# Design review of a minibinder against a dynein stalk domain

The target is a dynein heavy chain coiled coil stalk domain-containing protein from Puccinia striiformis, with this sequence: MSVTQSITKKKEADFKLNQILDGCQEAELKQKDLIQIQADLEHQRSFISKCSSVVIRDLADAEPAIKEAQAAVRNIEKRHLKELGTMGSPHEGVKLVMQSVCTILGRGTEDWKAMQGILRNNNFITSIMNFDTAKKVDHALCEKMNNNSLNLPSFNFDSIIQASNAGGPLCKWVIAQVKFSET

The starting design was a three-helix minibinder of 65 residues: SSSSEDEEELEELNQMSIRIIRFFLRRYKRMTDPEEKRKALAEFKSKAGPESLKMFKKEAKEFFQ

The two are predicted to dock like this:
């Protein structure tokens, strides 16, 4: 066996040994990760199980309504937004829906033309999609919405959509904000 | 079960824990009596354990920004 052949065989053996050692280290790291994941699962299961079933039920009732309303708003056709954004003399219910949306978003409600400008802003739909209900909707806002808007029998999807195809989903979103915050 | 399934379940439980924490924070913000707030916070923390307390501190910091 030449010196060159002996060096080559040693390099091959060293490579194989390093592969085995790397595999053992990888297995140890994966075992540590699995143990940590299982410990984290146990901790979270314990926390959730200690929470009242009433709290979990309230979250289950209100959060899907927000997600459903956001989906409805996201799916408003551009032509329907344009119709609302160019509507010169709105039905009173449609105007109230826009006033309610703008109030929740913390925007001006001074007149119809100004609110149409807010609706036509390229960030309008994104503002609704990214709206943090838990942080932004407090008791005073809920009380205002209930007293000014939600107390009216016609303030609902089925009534408003007859006057504006974009208004219906927006109305649904307003109701979902208030319902979530009352839970 | 596989580690992939456990990781997916852990993510789901973490999201539920975040939702519960935010539910508490929203109600906590509405409280006006300092003693009621203190008792509610202590009771909530007693349920949480160390990992959920870490999550709570992060969520509370963002919530009250």
């Amino acid at each position: 066996m030449s010196v060159t052949q002996s060096i080559t065989k040693k390099k091959e053996a060293d490579f194989k040994l390093n592969q085995i050692l790397d595999g053992c280290q990888e297995a140890e790291l994966k075992q540590k990760d699995l143990i940590q994941i299982q410990a984290d699962l146990e901790h979270q299961r314990s926390f959730i199980s200690k929470c009242s079933s009433v709290v979990i039920r309230d979250l289950a009732d209100a959060e899907p309504a927000i997600k459903e309303a956001q989906a409805a708003v996201r799916n408003i056709e551009k032509r329907h937004l344009k119709e609302l954004g160019t509507m010169g003399s709105p039905h009173e219910g449609v105007k109230l829906v826009m006033q309610s949306v703008c109030t929740i978003l913390g925007r001006g409600t001074e007149d119809w033309k100004a609110m149409q400008g807010i609706l036509r802003n390229n960030n309008f739909i994104t503002s609704i999609m990214n709206f943090d209900t838990a942080k932004k909707v407090d008791h005073a806002l809920c009380e205002k919405m209930n007293n000014n808007s939600l107390n009216l029998p016609s303030f609902n999807f089925d009534s408003i959509i007859q006057a504006s195809n974009a208004g219906g989903p927006l109305c649904k979103w307003v109701i979902a904000q208030v319902k979530f915050s009352e839970t | 079960s596989s580690s992939s399934e456990d990781e997916e379940e852990l993510e789901e439980l973490n999201q539920m824990s975040i939702r519960i924490i935010r539910f508490f924070l929203r109600r906590y913000k509405r409280m006006t009596d300092p003693e009621e707030k203190r008792k509610a916070l202590a009771e909530f923390k007693s349920k949480a354990g160390p990992e959920s307390l870490k999550m709570f501190k992060k969520e509370a910091k963002e919530f009250f920004q």

The binder's first helix lay along a mostly helical site, running from the target's Ile37 and Leu41, past Gln44 and Phe47, to Val55 and Leu59. It ended near the target's Ala134, Lys135 and C-terminus, while the other two helices added contacts around Phe47 and Lys135. All structures and binding outcomes here were computed, and none was measured.

Design 1. With F23Y, the binder was predicted to bind more readily, and this became the working design. Phe23, in the first helix, had rested against the target's Val55, Leu59 and Thr183. Tyr23 kept the valine and leucine contacts and hydrogen-bonded to the target's Asp58. Tyrosine probably suits this spot because it offers a ring to the hydrophobic patch and a hydroxyl to the acid beside it.

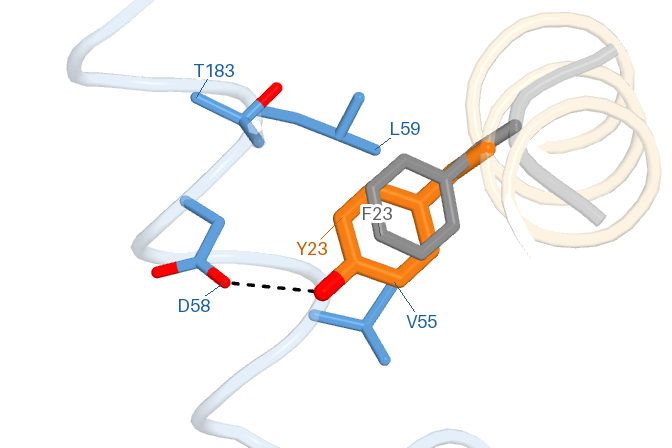
F23Y, with the old side chain in gray, the new one in orange, and the target's Val55, Asp58, Leu59 and Thr183 in blue. These views use one predicted model apiece and draw its polar contacts as dashes; a bond that most other predictions lack is treated as absent in the text.

Design 2. The E9V/Q65E variant was about level with the working design in predicted binding and was not kept. Val9 still lay against the target's Leu41 but lost the salt bridge Glu9 had made with Arg45. Residue 65 gave up a marginal contact with the target's Lys135. Neither interaction appeared essential.

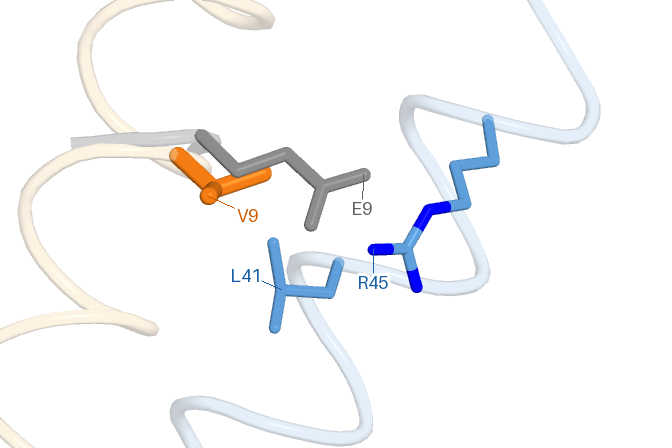
E9V beside the target's Leu41 and Arg45.

Design 3. E7M/R30Q against the working design: the predicted advantage went to the working design. Met7 contacted the target's Ile37 as Glu7 had. Arg30 had hydrogen-bonded to the target backbone at Ser181 and Thr183, whereas the shorter, neutral Gln30 only grazed Ser181. That loss was the likelier cause, though neither edit was tried alone.

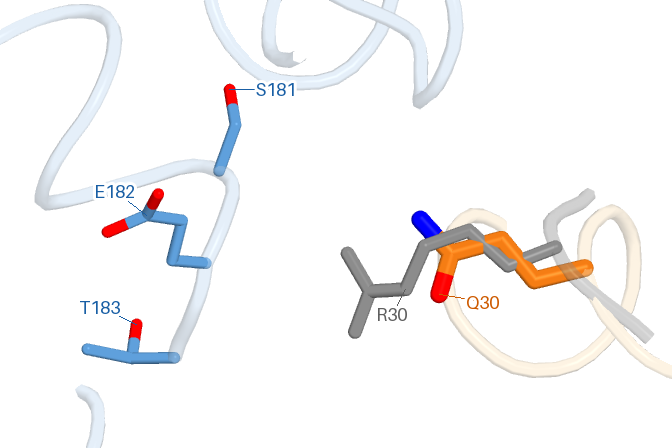
R30Q near the target's Ser181, Glu182 and Thr183.

Design 4. Carrying R26Q/A48L, the binder was expected to bind less readily, and both edits were dropped. Gln26 traded Arg26's packing against the target's Ala134 and Phe180 for hydrogen bonds to Phe180 and Ser181. Leu48, like Ala48, sat against the target's Phe47. The binder's Arg27 also lost a salt bridge to the target's Asp58, so the cost could have arisen in several places.

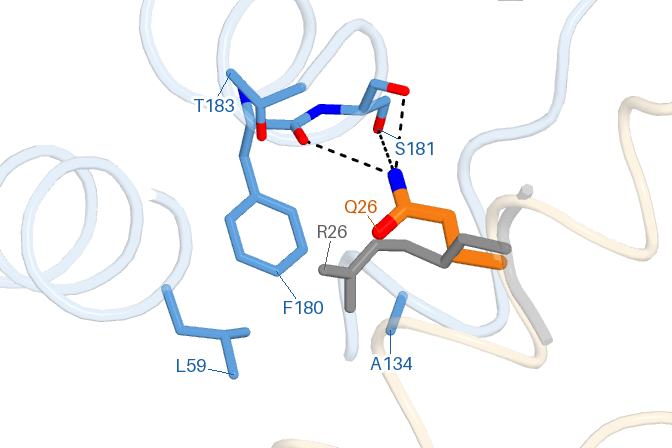
R26Q among the target's Ala134, Phe180, Ser181 and Thr183.

Design 5. The E7W/R19E variant was a far weaker predicted binder and could not be placed reliably on the target. Arg19 had formed a salt bridge with the target's Glu63, so Glu19 would probably have met repulsion. A bulky Trp7 beside the target's Ile37 may also have contributed.

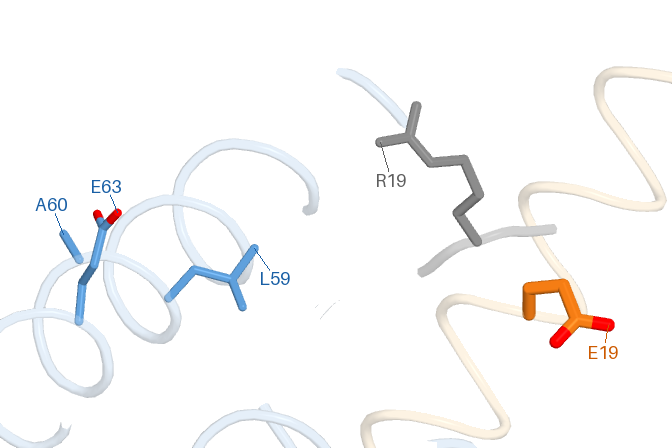
R19E near the target's Leu59, Ala60 and Glu63.

Design 6. For Y23E/K47W, the computed comparison strongly favored the working design, and the variant's binding position was uncertain. Glu23 removed the ring from the target's Val55 and Leu59 and would have put a negative charge near Asp58. Trp47 added bulk where Lys47 had lain against the target's Lys50. Either could have been disruptive.

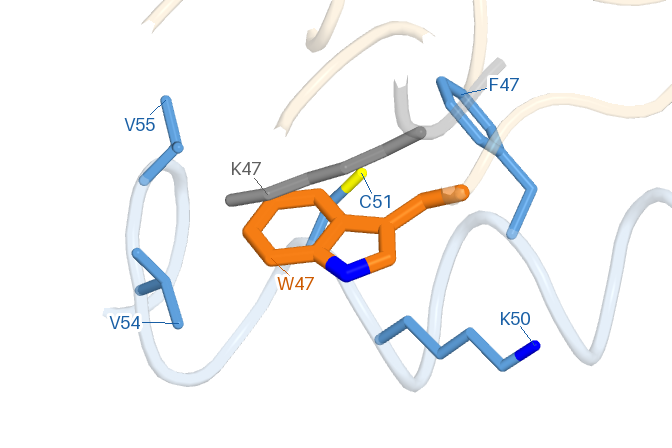
K47W near the target's Phe47, Lys50 and Cys51.

Design 7. With R22F/S52P, the binder was predicted to bind far more readily, and this became the working design. Arg22 had held no stable contact in the previous working design, while Phe22 settled against the target's Ala134 and Lys135. In the third helix, Ser52 had contacted the target's Phe47, and Pro52 reached His43 and Gln44 as well. The binder's Arg26 also gained hydrogen bonds to the target's Ala134 and Thr183. Added nonpolar packing at separate parts of the site was a plausible explanation, but the credit belonged to the pair.

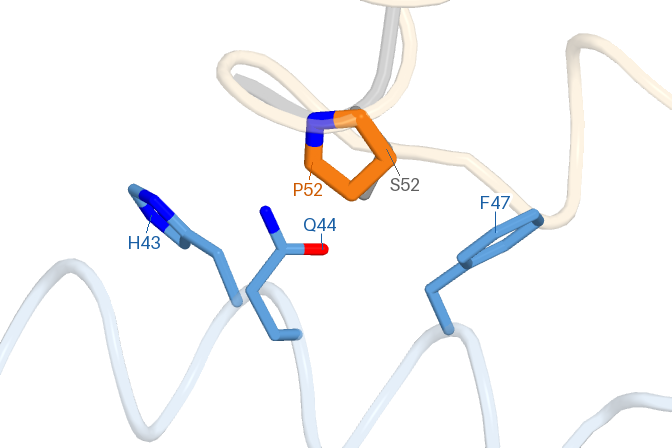
S52P beside the target's His43, Gln44 and Phe47.

Design 8. The M55I variant was a weaker predicted binder and was discarded. Both side chains only brushed the target's Gln44, so the contacts did not explain the result. A beta-branched residue may have fitted the binder's third helix less well.

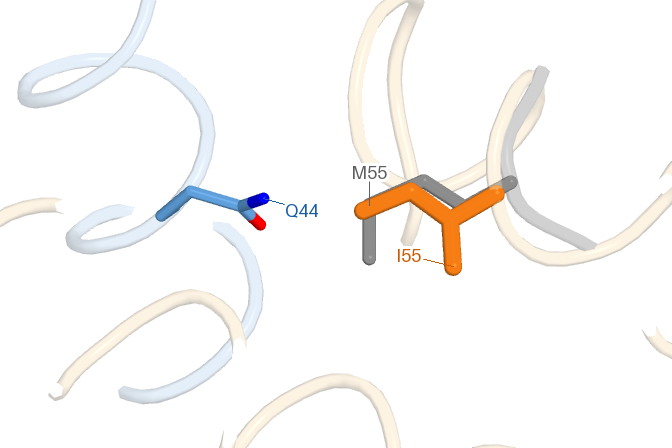
M55I near the target's Gln44.

Design 9. S3E/E51S against the working design: the working design held a large predicted advantage. Ser3 had skimmed the target's Leu34, and Glu3 did little more, also grazing Lys30. Ser51 removed a negative charge near the target's Asp40, stayed against His43 and hydrogen-bonded to Gln44. Nothing in these contacts accounted for the decline.

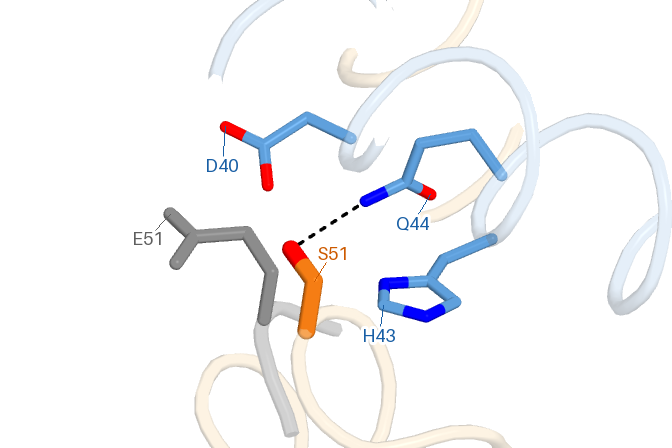
E51S among the target's Asp40, His43 and Gln44.

Design 10. Given F44N/M55I, the binder was expected to bind far less readily, and no dependable complex emerged. Phe44, in the second helix, had pressed against the target's Phe47, an aromatic contact that a small polar asparagine could hardly replace. M55I had already been unfavorable alone, so the loss could not be assigned wholly to Asn44.

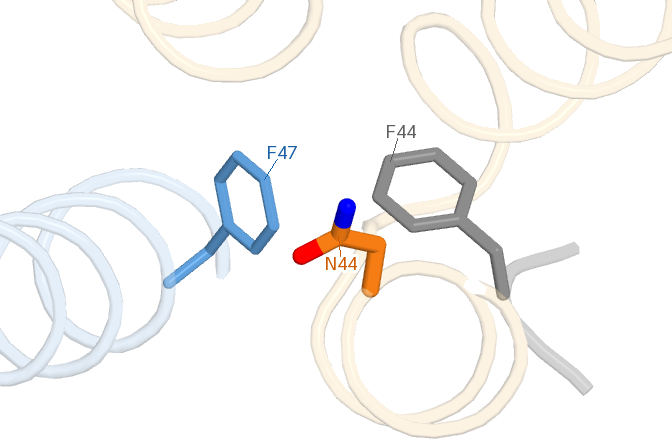
F44N next to the target's Phe47.

Design 11. The R27K/P52Y variant was a much weaker binder in the prediction, with no convincing placement. Arg27 had paired with the target's Asp58 and lain against Thr183; lysine kept the charge but lacked the broad guanidinium group. Tyrosine may have been too large for the space Pro52 filled against the target's His43, Gln44 and Phe47.

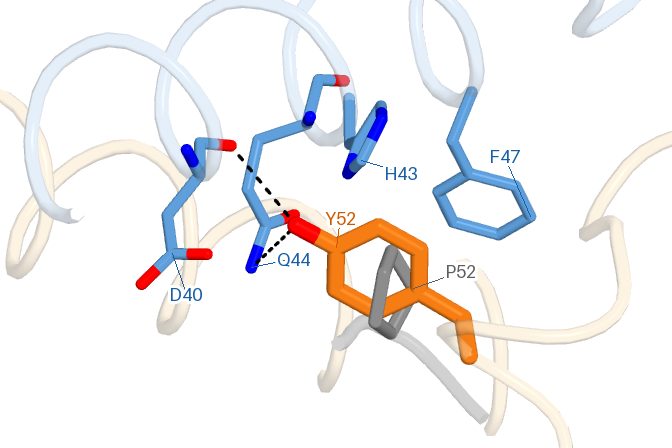
P52Y near the target's His43, Gln44 and Phe47.

Design 12. For M16I/K47E, the modelled advantage stayed with the working design. Ile16 retained Met16's contact with the target's Ile48. Glu47 made only glancing contact with the target's Lys50, where Lys47 had packed, and formed no salt bridge despite the opposite charges. The binder's Ile20 also exchanged the target's Val55 for Ile48. Altered packing may have been responsible.

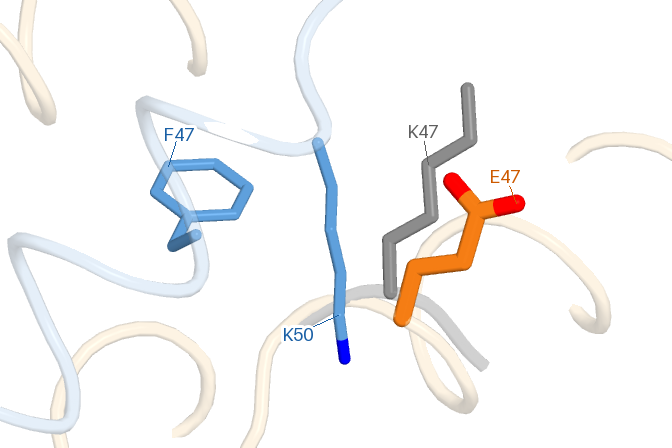
K47E near the target's Phe47 and Lys50.

Design 13. With the reversions F22R/Y23F, the binder was predicted to bind far less readily, and the working design stood. Arg22 formed a salt bridge with the target's Asp132 but gave up the packing on Ala134 and Lys135. Phe23 lost the hydrogen bond to the target's Asp58, and the binder's Glu62 lost its salt bridge to Lys135. The new charge pair evidently did not compensate.

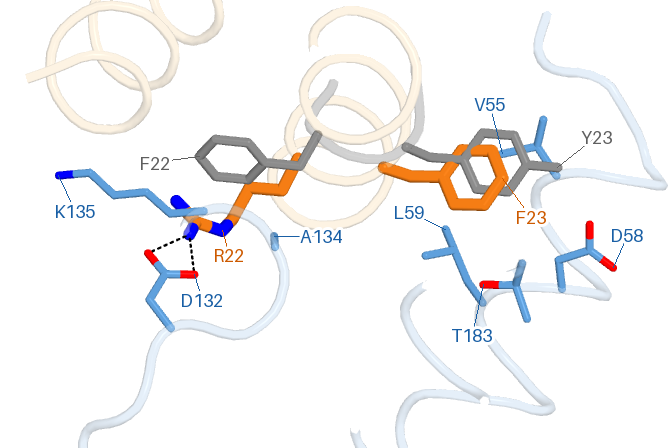
F22R/Y23F with the target's Asp58, Asp132, Ala134 and Lys135.

Design 14. The A48K/E62T variant was a far weaker predicted binder, and its position on the target was unresolved. Ala48 had sat against the target's Phe47, where a long, charged lysine may have fitted poorly. The neutral Thr62 could not reproduce Glu62's salt bridge with the target's Lys135.

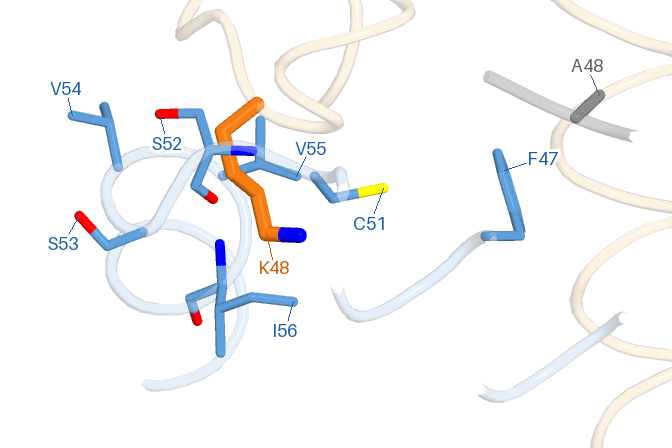
A48K, laid onto the earlier design's pose, near the target's Phe47, Cys51 and Val55.

Design 15. I18T/E51S against the working design: the predicted advantage went to the variant, which became the working design. Residue 18 had no lasting target contact before or after. Ser51 again removed the charge near the target's Asp40, this time hydrogen-bonding to Asp40 and His43. That chemistry looked favorable, but the same edit had fared badly alongside S3E, so its effect may depend on context, or the accompanying edits may have decided the outcomes.

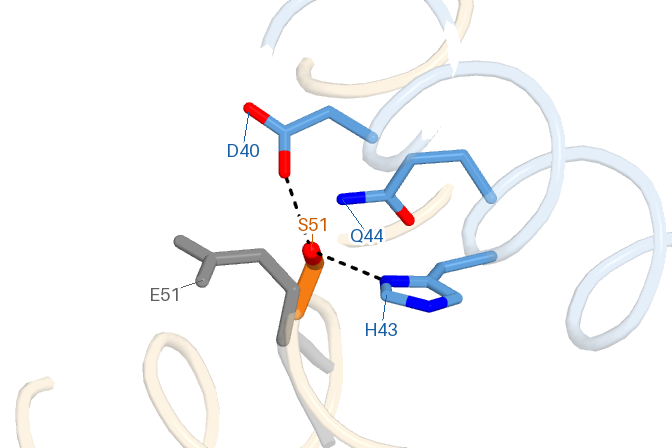
E51S with the target's Asp40, His43 and Gln44.

Design 16. With Y23F alone, the binder was expected to bind far less readily, so Tyr23 stayed. Phe23 still lay against the target's Val55, Asp58 and Leu59 but lost the hydrogen bond to Asp58 and the contact with Thr183. The binder's Arg26 also lost interactions with the target's Ala134, Phe180 and Thr183. Consistent with design 1, the hydroxyl mattered, perhaps by steadying this whole end of the interface.

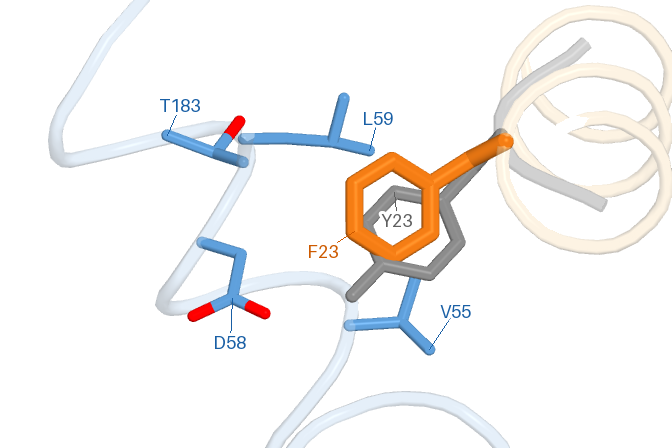
Y23F beside the target's Val55, Asp58, Leu59 and Thr183.

Design 17. The R27H variant was a much weaker predicted binder and was not kept. Arg27 had only lightly touched the target's Asp58, Glu182 and Thr183, and His27 grazed Thr183 alone. The binder's Arg26 and Arg30 both lost hydrogen bonds to that threonine. Arg27 may have supported its neighbors and supplied positive charge to an acidic region.

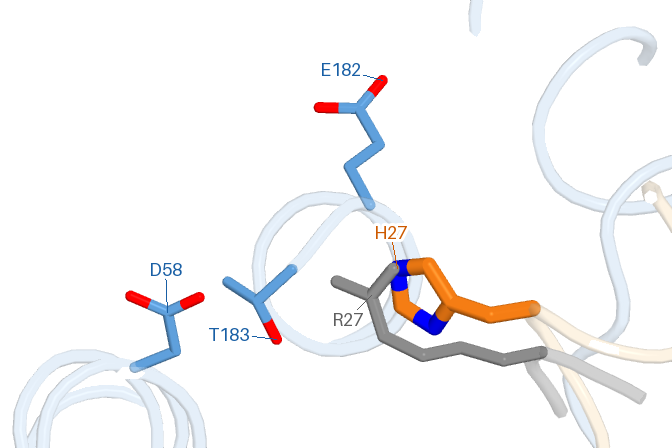
R27H near the target's Asp58, Glu182 and Thr183.

Design 15 was the best overall, carrying I18T/R22F/F23Y/E51S/S52P. It was predicted to bind far better than the start, with a confidently modelled interface. Its sequence was: SSSSEDEEELEELNQMSTRIIFYFLRRYKRMTDPEEKRKALAEFKSKAGPSPLKMFKKEAKEFFQ

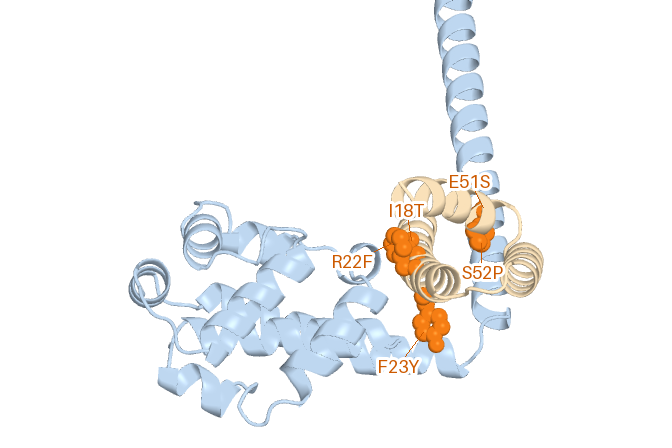
The final complex, with the target in pale blue, the binder in pale orange and the side chains that differ from the start as orange spheres.

For this target, the predictions most clearly favor tyrosine at binder position 23, covering the target's Val55 and Leu59 while bonding to Asp58, and arginine at 27, near the acidic C-terminal region. They also favor methionine over isoleucine at 55. Evidence from paired edits supports Phe22 against the target's Ala134 and Lys135, and Phe44, Ala48 and Pro52 around its Phe47. With the same caveat, it supports Arg26 and Arg30 toward the target's C-terminus, Arg19 opposite Glu63, and Glu62 opposite Lys135. A small polar residue at 51 may suit the target's Asp40 and His43, though the results were mixed. The predictions argue against acids facing the target's Asp58 or Glu63, bulky or charged replacements around its Phe47, and shorter substitutes for the binder's Arg26, Arg27 and Arg30.